A phenylalanine flanked by other hydrophobic side chains marks the binding site on this target, a helix-turn-helix domain-containing protein from the Terrabacteria group. The binder is an 83-residue helical minibinder. All structures and binding effects here are computed predictions, not experimental results.

Target sequence: MKNLNERLREVRKKLHLSQENVSKAIGINRTAIVEIENGRRKVSVDELAKFSELFRIPVDELMNGRANELPAQMFARSFGELDEADQREILNLIEFKKRMKEHTV

Starting binder: SSKEDKEILKELEDVLEKLIDLAIKTDSEDVYFSAIQTQVRYLRAKRILKKKGSLSKKDASYYRMFIEAQKKFIAKVEAKLKS

Here is the predicted structure of the unmutated complex.
Amino acid sequence: MKNLNERLREVRKKLHLSQENVSKAIGINRTAIVEIENGRRKVSVDELAKFSELFRIPVDELMNGRANELPAQMFARSFGELDEADQREILNLIEFKKRMKEHTV
Amino acid sequence: SSKEDKEILKELEDVLEKLIDLAIKTDSEDVYFSAIQTQVRYLRAKRILKKKGSLSKKDASYYRMFIEAQKKFIAKVEAKLKS
């Protein structure tokens, strides 16, 4: 399973955010972000809460390294905060893409 | 500020439309994932504006940063298609 530093780096990259973007968004200097992601610096509880809020991933999911499918967890958190009509719109996009892939295979 | 918040919503919508088009053209899981993440954020921003009339300063700053990041990603994808 992946370490916290590796998960923070992967989530940032999947959102297409630079280390500078994260630095400005949560108020942690860019050098500290680099050291955290490389595993050379520990993440405080307060800092972890800021990453969790930014990335829309619960703190316990970030800390435990349990990520069967990390993109799926980011999706599930954001998805669950929507009402049923909005959830249906997202599910329709997913179904559309699935049908297109099945058609080309 | 209300004007600025409506502009954020419009930019999220524009980015989303571009990402969907690129996802179809490239058949890229990375572009598809970005489209989903943008749609979720668009729908949430739309709901906040409908219920509260405005975005918090923190949310507005976040959405602008997210939009800028996706625009840079779109530009990279488009450049690769043309090379």

That phenylalanine, the target's F75, meets I36 on the binder's second helix. Each variant is made from the template, meaning the best design so far, and is compared with it. All mutations are in the binder.

## I24W+L43N

What happens when one hydrophobic contact grows and another turns polar? In helix 1, I24 rests on the target's F96 and M100, while L43 in helix 2 touches its L82, D86 and I90. The pair is predicted to be very harmful. No reliable binding arrangement emerges, possibly because tryptophan is too bulky for the space at position 24.

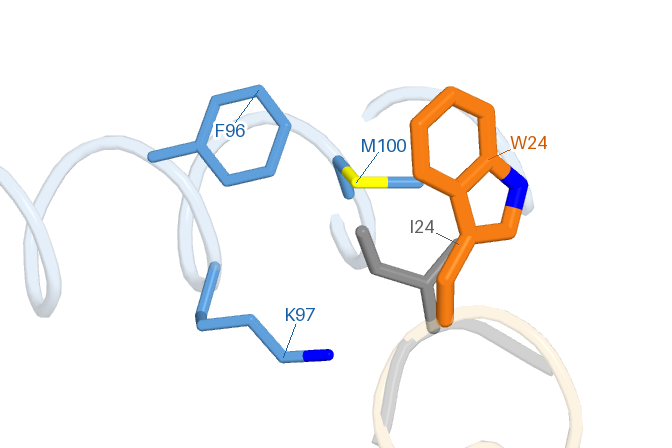
I24W overlaid on the template's pose, with the old side chain in gray, the new one in orange and target residues F96, K97 and M100 in blue. Each close-up shows one of several predicted models, with close polar atoms joined by dashes; the discussion ignores those that don't recur across predictions.

## E29K+L43Y

How does helix 2 take a charge reversal and an added ring? E29 forms a salt bridge with the target's K101, and L43 lies against its L82, D86 and I90. Predicted affinity is lower. The binder shifts, bringing K29 to the target's P71 and Y43 to its E89 and I90. Some new contacts form, but the salt bridge from binder D30 to target K14 disappears along with the one to K101, which may account for the decline.

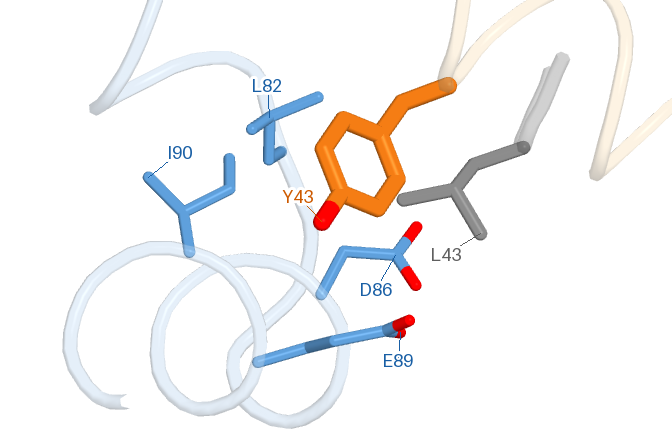
L43Y beside target residues L82, D86, E89 and I90.

## Y32F+L43N

What if L43N comes with the removal of a hydroxyl from helix 2? Y32 leans on the target's K97, and L43 reaches its acidic D86 as well as L82 and I90. This variant is predicted to bind more tightly and becomes the template.

F32 settles against the target's L93 and I94, and N43 hydrogen-bonds to its D86. Binder I36 also reaches target I90, and binder Q37 gains a hydrogen bond to target S78. A nonpolar ring plausibly suits the aliphatic patch, and an amide the carboxylate, though neither mutation can be credited alone. Since asparagine is tolerated here, I24W looks the likelier culprit in the first variant.

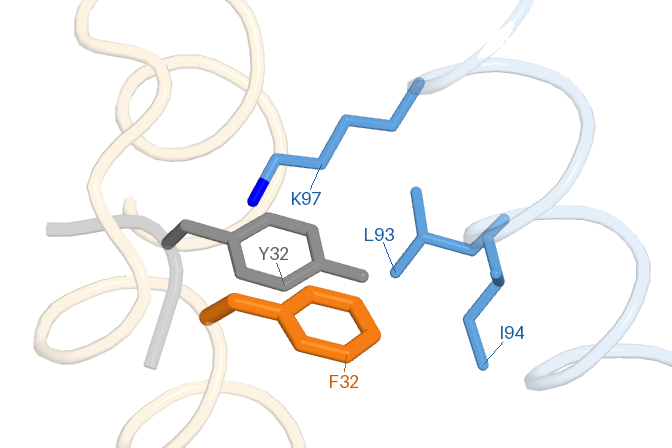
Y32F with target residues L93, I94 and K97.

## F32K+F33H

Can polar side chains stand in for the adjacent phenylalanines of helix 2? F32 covers the target's L93 and I94, and F33 its K14, P71 and M74. The variant scores far below the template. It cannot be placed on the target with confidence, probably because lysine and histidine are costly to bury against these largely nonpolar surfaces.

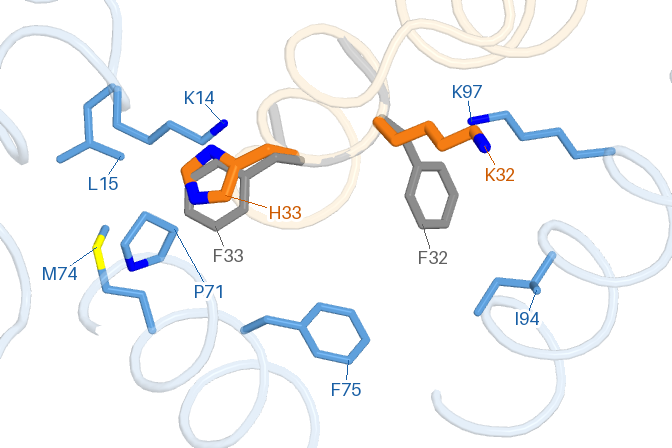
F32K+F33H overlaid on the template's pose, near target residues K14, P71, M74, F75, I94 and K97.

## F33T+Q37H

What comes of removing a ring at position 33 and adding one a turn along the helix? F33 sits among the target's K14, P71 and M74, while Q37 touches its L15 and hydrogen-bonds to its S78. These mutations are expected to hurt badly. The modelled complex is uncertain, but threonine may be too small to fill the ring's place, and histidine may not reproduce glutamine's hydrogen bond.

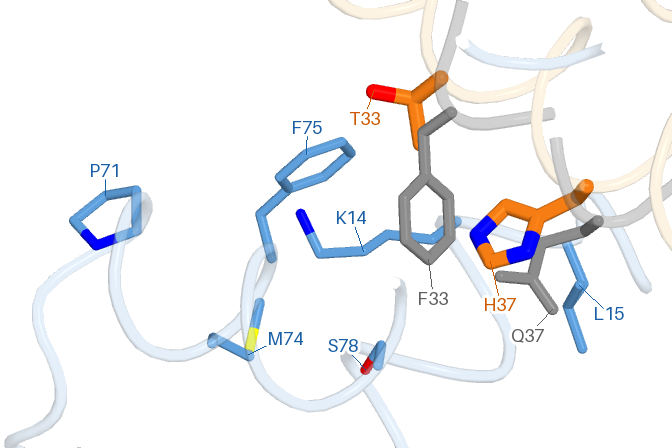
F33T+Q37H with target residues K14, L15, P71, M74, F75 and S78.

## V40I+A69H

Is there room for larger side chains on helices 2 and 3? V40 meets the target's S78 and L82, and A69 its L17. Much weaker binding is predicted. With no dependable complex to inspect, crowding at one or both positions is only a guess.

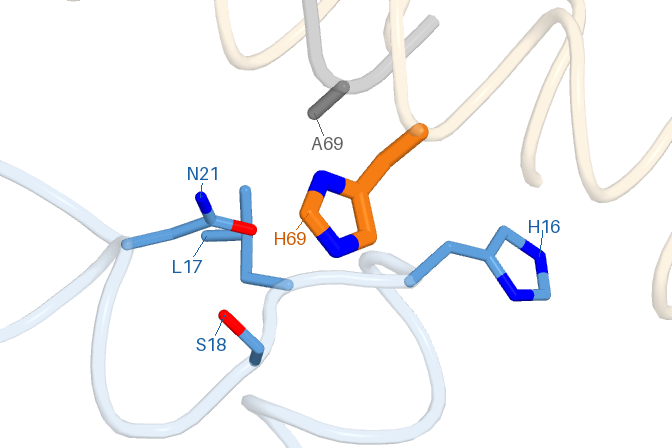
A69H near target residues H16, L17, S18 and N21.

## F33K+Q37R

Do two long, positive side chains suit helix 2? They replace F33, which contacts the target's K14, P71 and M74, and Q37, which contacts its L15 and S78. Predicted affinity is far lower. The binder finds no convincing position, perhaps because the charges face hydrophobic surface close to the target's own positive K14.

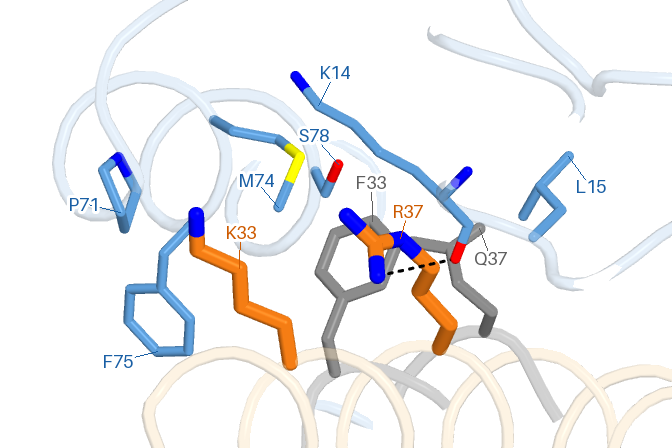
F33K+Q37R among target residues K14, L15, P71, M74, F75 and S78.

## N43P+R47L

What do proline and leucine do farther along helix 2? N43 hydrogen-bonds to the target's D86, whereas R47 has no lasting partner in this template. The combination is predicted to be harmful. Neither new residue holds a contact, and the binder shifts so that its I24 leaves target F96 and its D27 leaves target K101. Proline lacks a backbone amide hydrogen and may distort the helix, which could explain such distant losses.

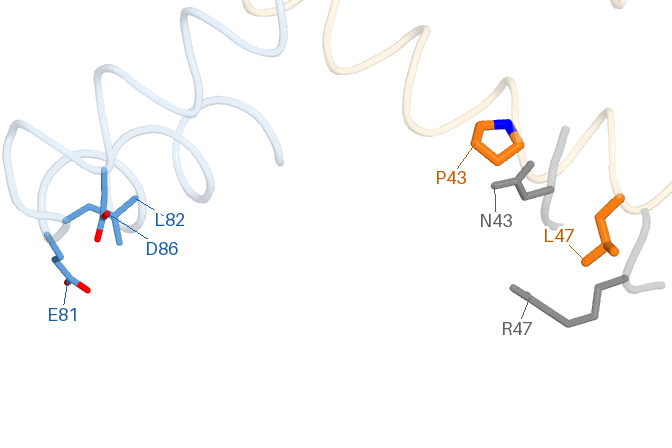
N43P+R47L with target residues E81, L82 and D86.

## D30E+I36A

How does helix 2 fare with a longer acid and a shorter hydrophobic residue? D30 makes a salt bridge to the target's K14, and I36 presses on its F75 and I90. The result scores well below the template and has no well-defined binding mode. Alanine probably leaves a gap over F75, although glutamate's extra length could also upset the salt bridge.

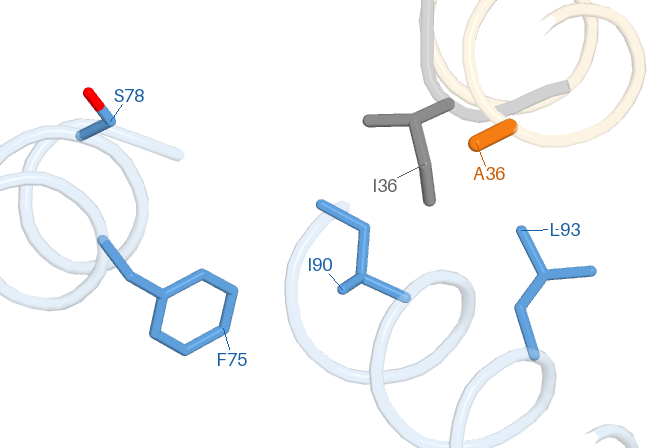
I36A facing target residues F75, S78, I90 and L93.

## M65I+F73Y

What follows from two conservative mutations in helix 3? M65 lies along the target's L17 and N21, and F73 against its H16. Predicted affinity is much higher, and both mutations join the template.

I65 now touches the target's N21, K24 and A25, while Y73 stays on its H16. Elsewhere, binder D30 gains a hydrogen bond to H16, and binder Y62 and R41 reach target A25 and R56, respectively. A salt bridge from binder R44 to target E81 is lost. Isoleucine, less flexible than methionine, may seat the helix more snugly, but its share cannot be separated from tyrosine's.

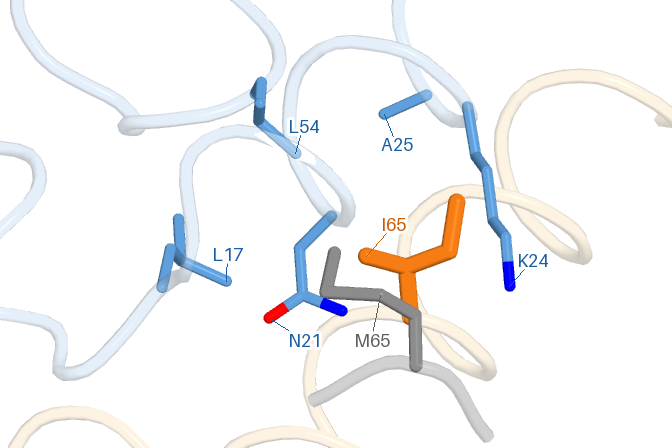
M65I with target residues L17, N21, K24, A25 and L54.

## F33L+Y62S

Can smaller residues replace an aromatic ring on each of helices 2 and 3? F33 now contacts the target's K14, M74 and F75, and Y62 spans its A25, E53 and L54. This variant is predicted to bind far more weakly. L33 keeps no stable contact, S62 only grazes A25, and the binder moves, breaking its D30 salt bridge to target K14. The rings seem to supply a reach that the replacements lack.

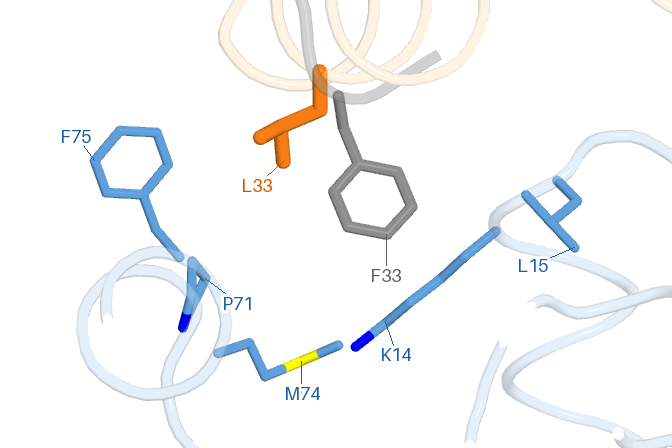
F33L near target residues K14, L15, P71, M74 and F75.

## I20L+I65N

What if one isoleucine becomes its isomer and another an amide? I20 in helix 1 touches the target's L93, and I65 in helix 3 its N21, K24 and A25. The pair is expected to hurt considerably. L20 retains L93, and N65 hydrogen-bonds to N21 but gives up K24 and A25. Binder Y62 also trades target A25 and E53 for R56. The new polar contacts apparently fail to repay the lost packing around A25.

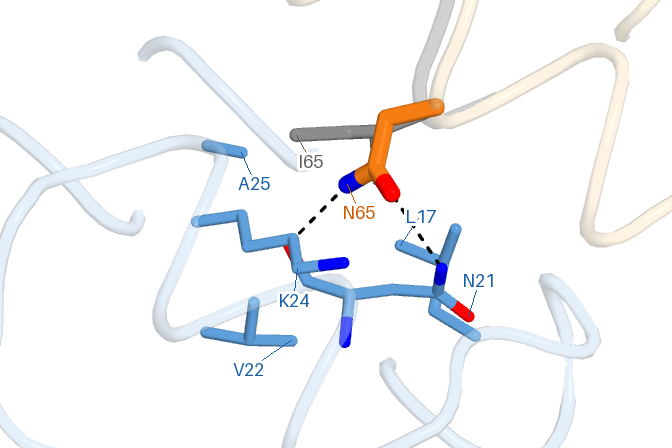
I65N beside target residues L17, N21, V22, K24 and A25.

## A23R+R41A

Does it matter if helix 1 gains an arginine and helix 2 gives one up? A23 just brushes the target's K97. R41 hydrogen-bonds to the backbone of target L54 and lies against target R56, despite their like charges. The variant scores far below the template. R23 hardly reaches target I94, A41 has no steady partner, and binder Y62 slips off target A25 and E53. R41's contacts may therefore be worth more than relief from repulsion.

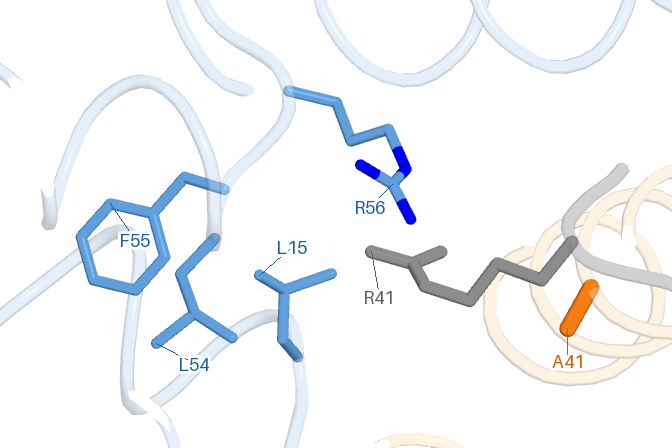
R41A with target residues L15, L54, F55 and R56.

## N43W+I65Y

How do large aromatic residues behave at positions 43 and 65? N43 hydrogen-bonds to the target's D86, and I65 fits against its N21, K24 and A25. Together the mutations are predicted to be very harmful. No trustworthy complex results, perhaps because the rings crowd the interface and the bond to D86 is sacrificed.

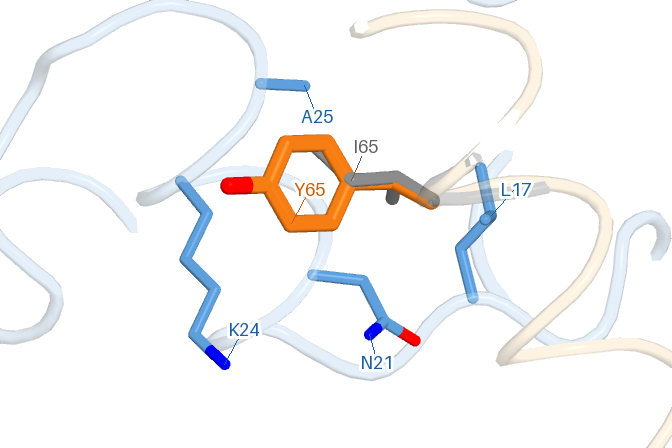
I65Y overlaid on the template's pose, by target residues L17, N21, K24 and A25.

## I36L+A69P

What is the effect of moving a branch point in helix 2 and putting proline in helix 3? I36 contacts the target's F75, S78 and I90, and A69 its L17. Weaker binding is predicted. L36 keeps only F75, and although P69 still touches L17, binder D30 loses its bond to target H16 and binder Y62 leaves target A25 and E53. Strain from proline in helix 3 is a plausible cause.

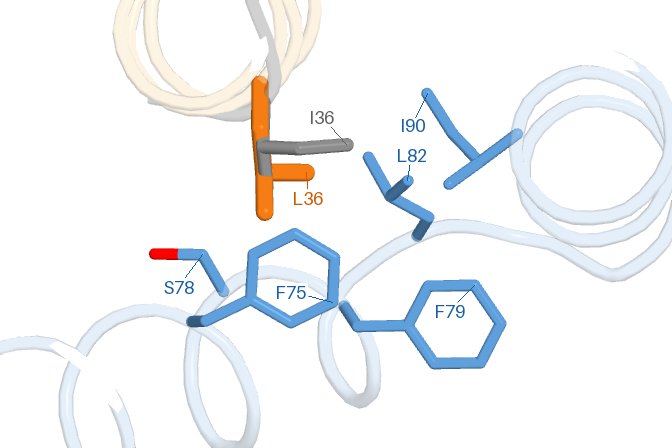
I36L among target residues F75, S78, F79, L82 and I90.

## I36L+Q37M

What if the same leucine comes with a methionine next door? I36 rests on the target's F75, S78 and I90, while Q37 touches its L15 and hydrogen-bonds to its S78. This pair is predicted to be helpful and is carried forward.

L36 now reaches the target's F75, L93 and I94, and M37 covers its M74 and F75. Binder E29 also gains a salt bridge to target K97. Fuller hydrophobic cover around F75 seems to outweigh the lost hydrogen bond. Because I36L appears in both a decline and a gain, its own value remains unclear.

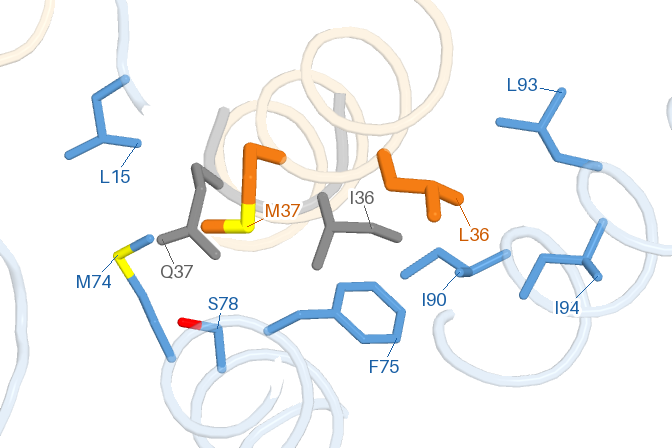
I36L+Q37M with target residues L15, M74, F75, S78, I90, L93 and I94.

## What the target asks of a binder

The best design overall carries Y32F+I36L+Q37M+L43N+M65I+F73Y. Its interface is modelled with confidence, and its predicted affinity is far higher than that of the starting binder.

Final binder: SSKEDKEILKELEDVLEKLIDLAIKTDSEDVFFSALMTQVRYNRAKRILKKKGSLSKKDASYYRIFIEAQKKYIAKVEAKLKS

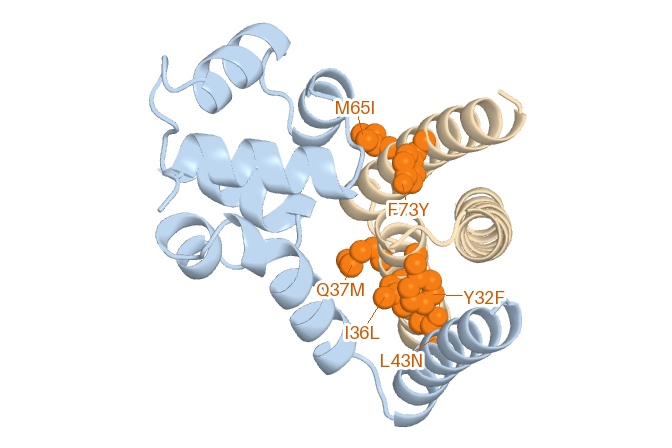
The whole final complex, with the target in pale blue, the binder in pale orange and side chains that differ from the start as orange spheres.

Which features do the predictions favor? Since mutations always come in pairs, single-position preferences are inferred. The core is a hydrophobic face on helix 2: phenylalanines at 32 and 33, with L36, M37 and V40, covering the target's M74, F75, I90, L93 and I94. Polar partners border it, with binder D30 pairing with target K14 and binder N43 hydrogen-bonding to target D86 and E89. Arginine at 41 also appears worth keeping.

On helix 3, the predictions favor tyrosine at 62 and isoleucine at 65 around the target's A25, alanine at 69 against its L17, and an aromatic residue at 73 on its H16. Helix 1 adds isoleucines at 20 and 24 against the target's L93, F96 and M100.

The predictions disfavor variants that put charge into the hydrophobic face, shrink residues 33, 36 or 62, or add large rings at 24, 43, 65 or 69. They also argue against proline within the contact helices and against trading the packing at 65 for hydrogen bonds.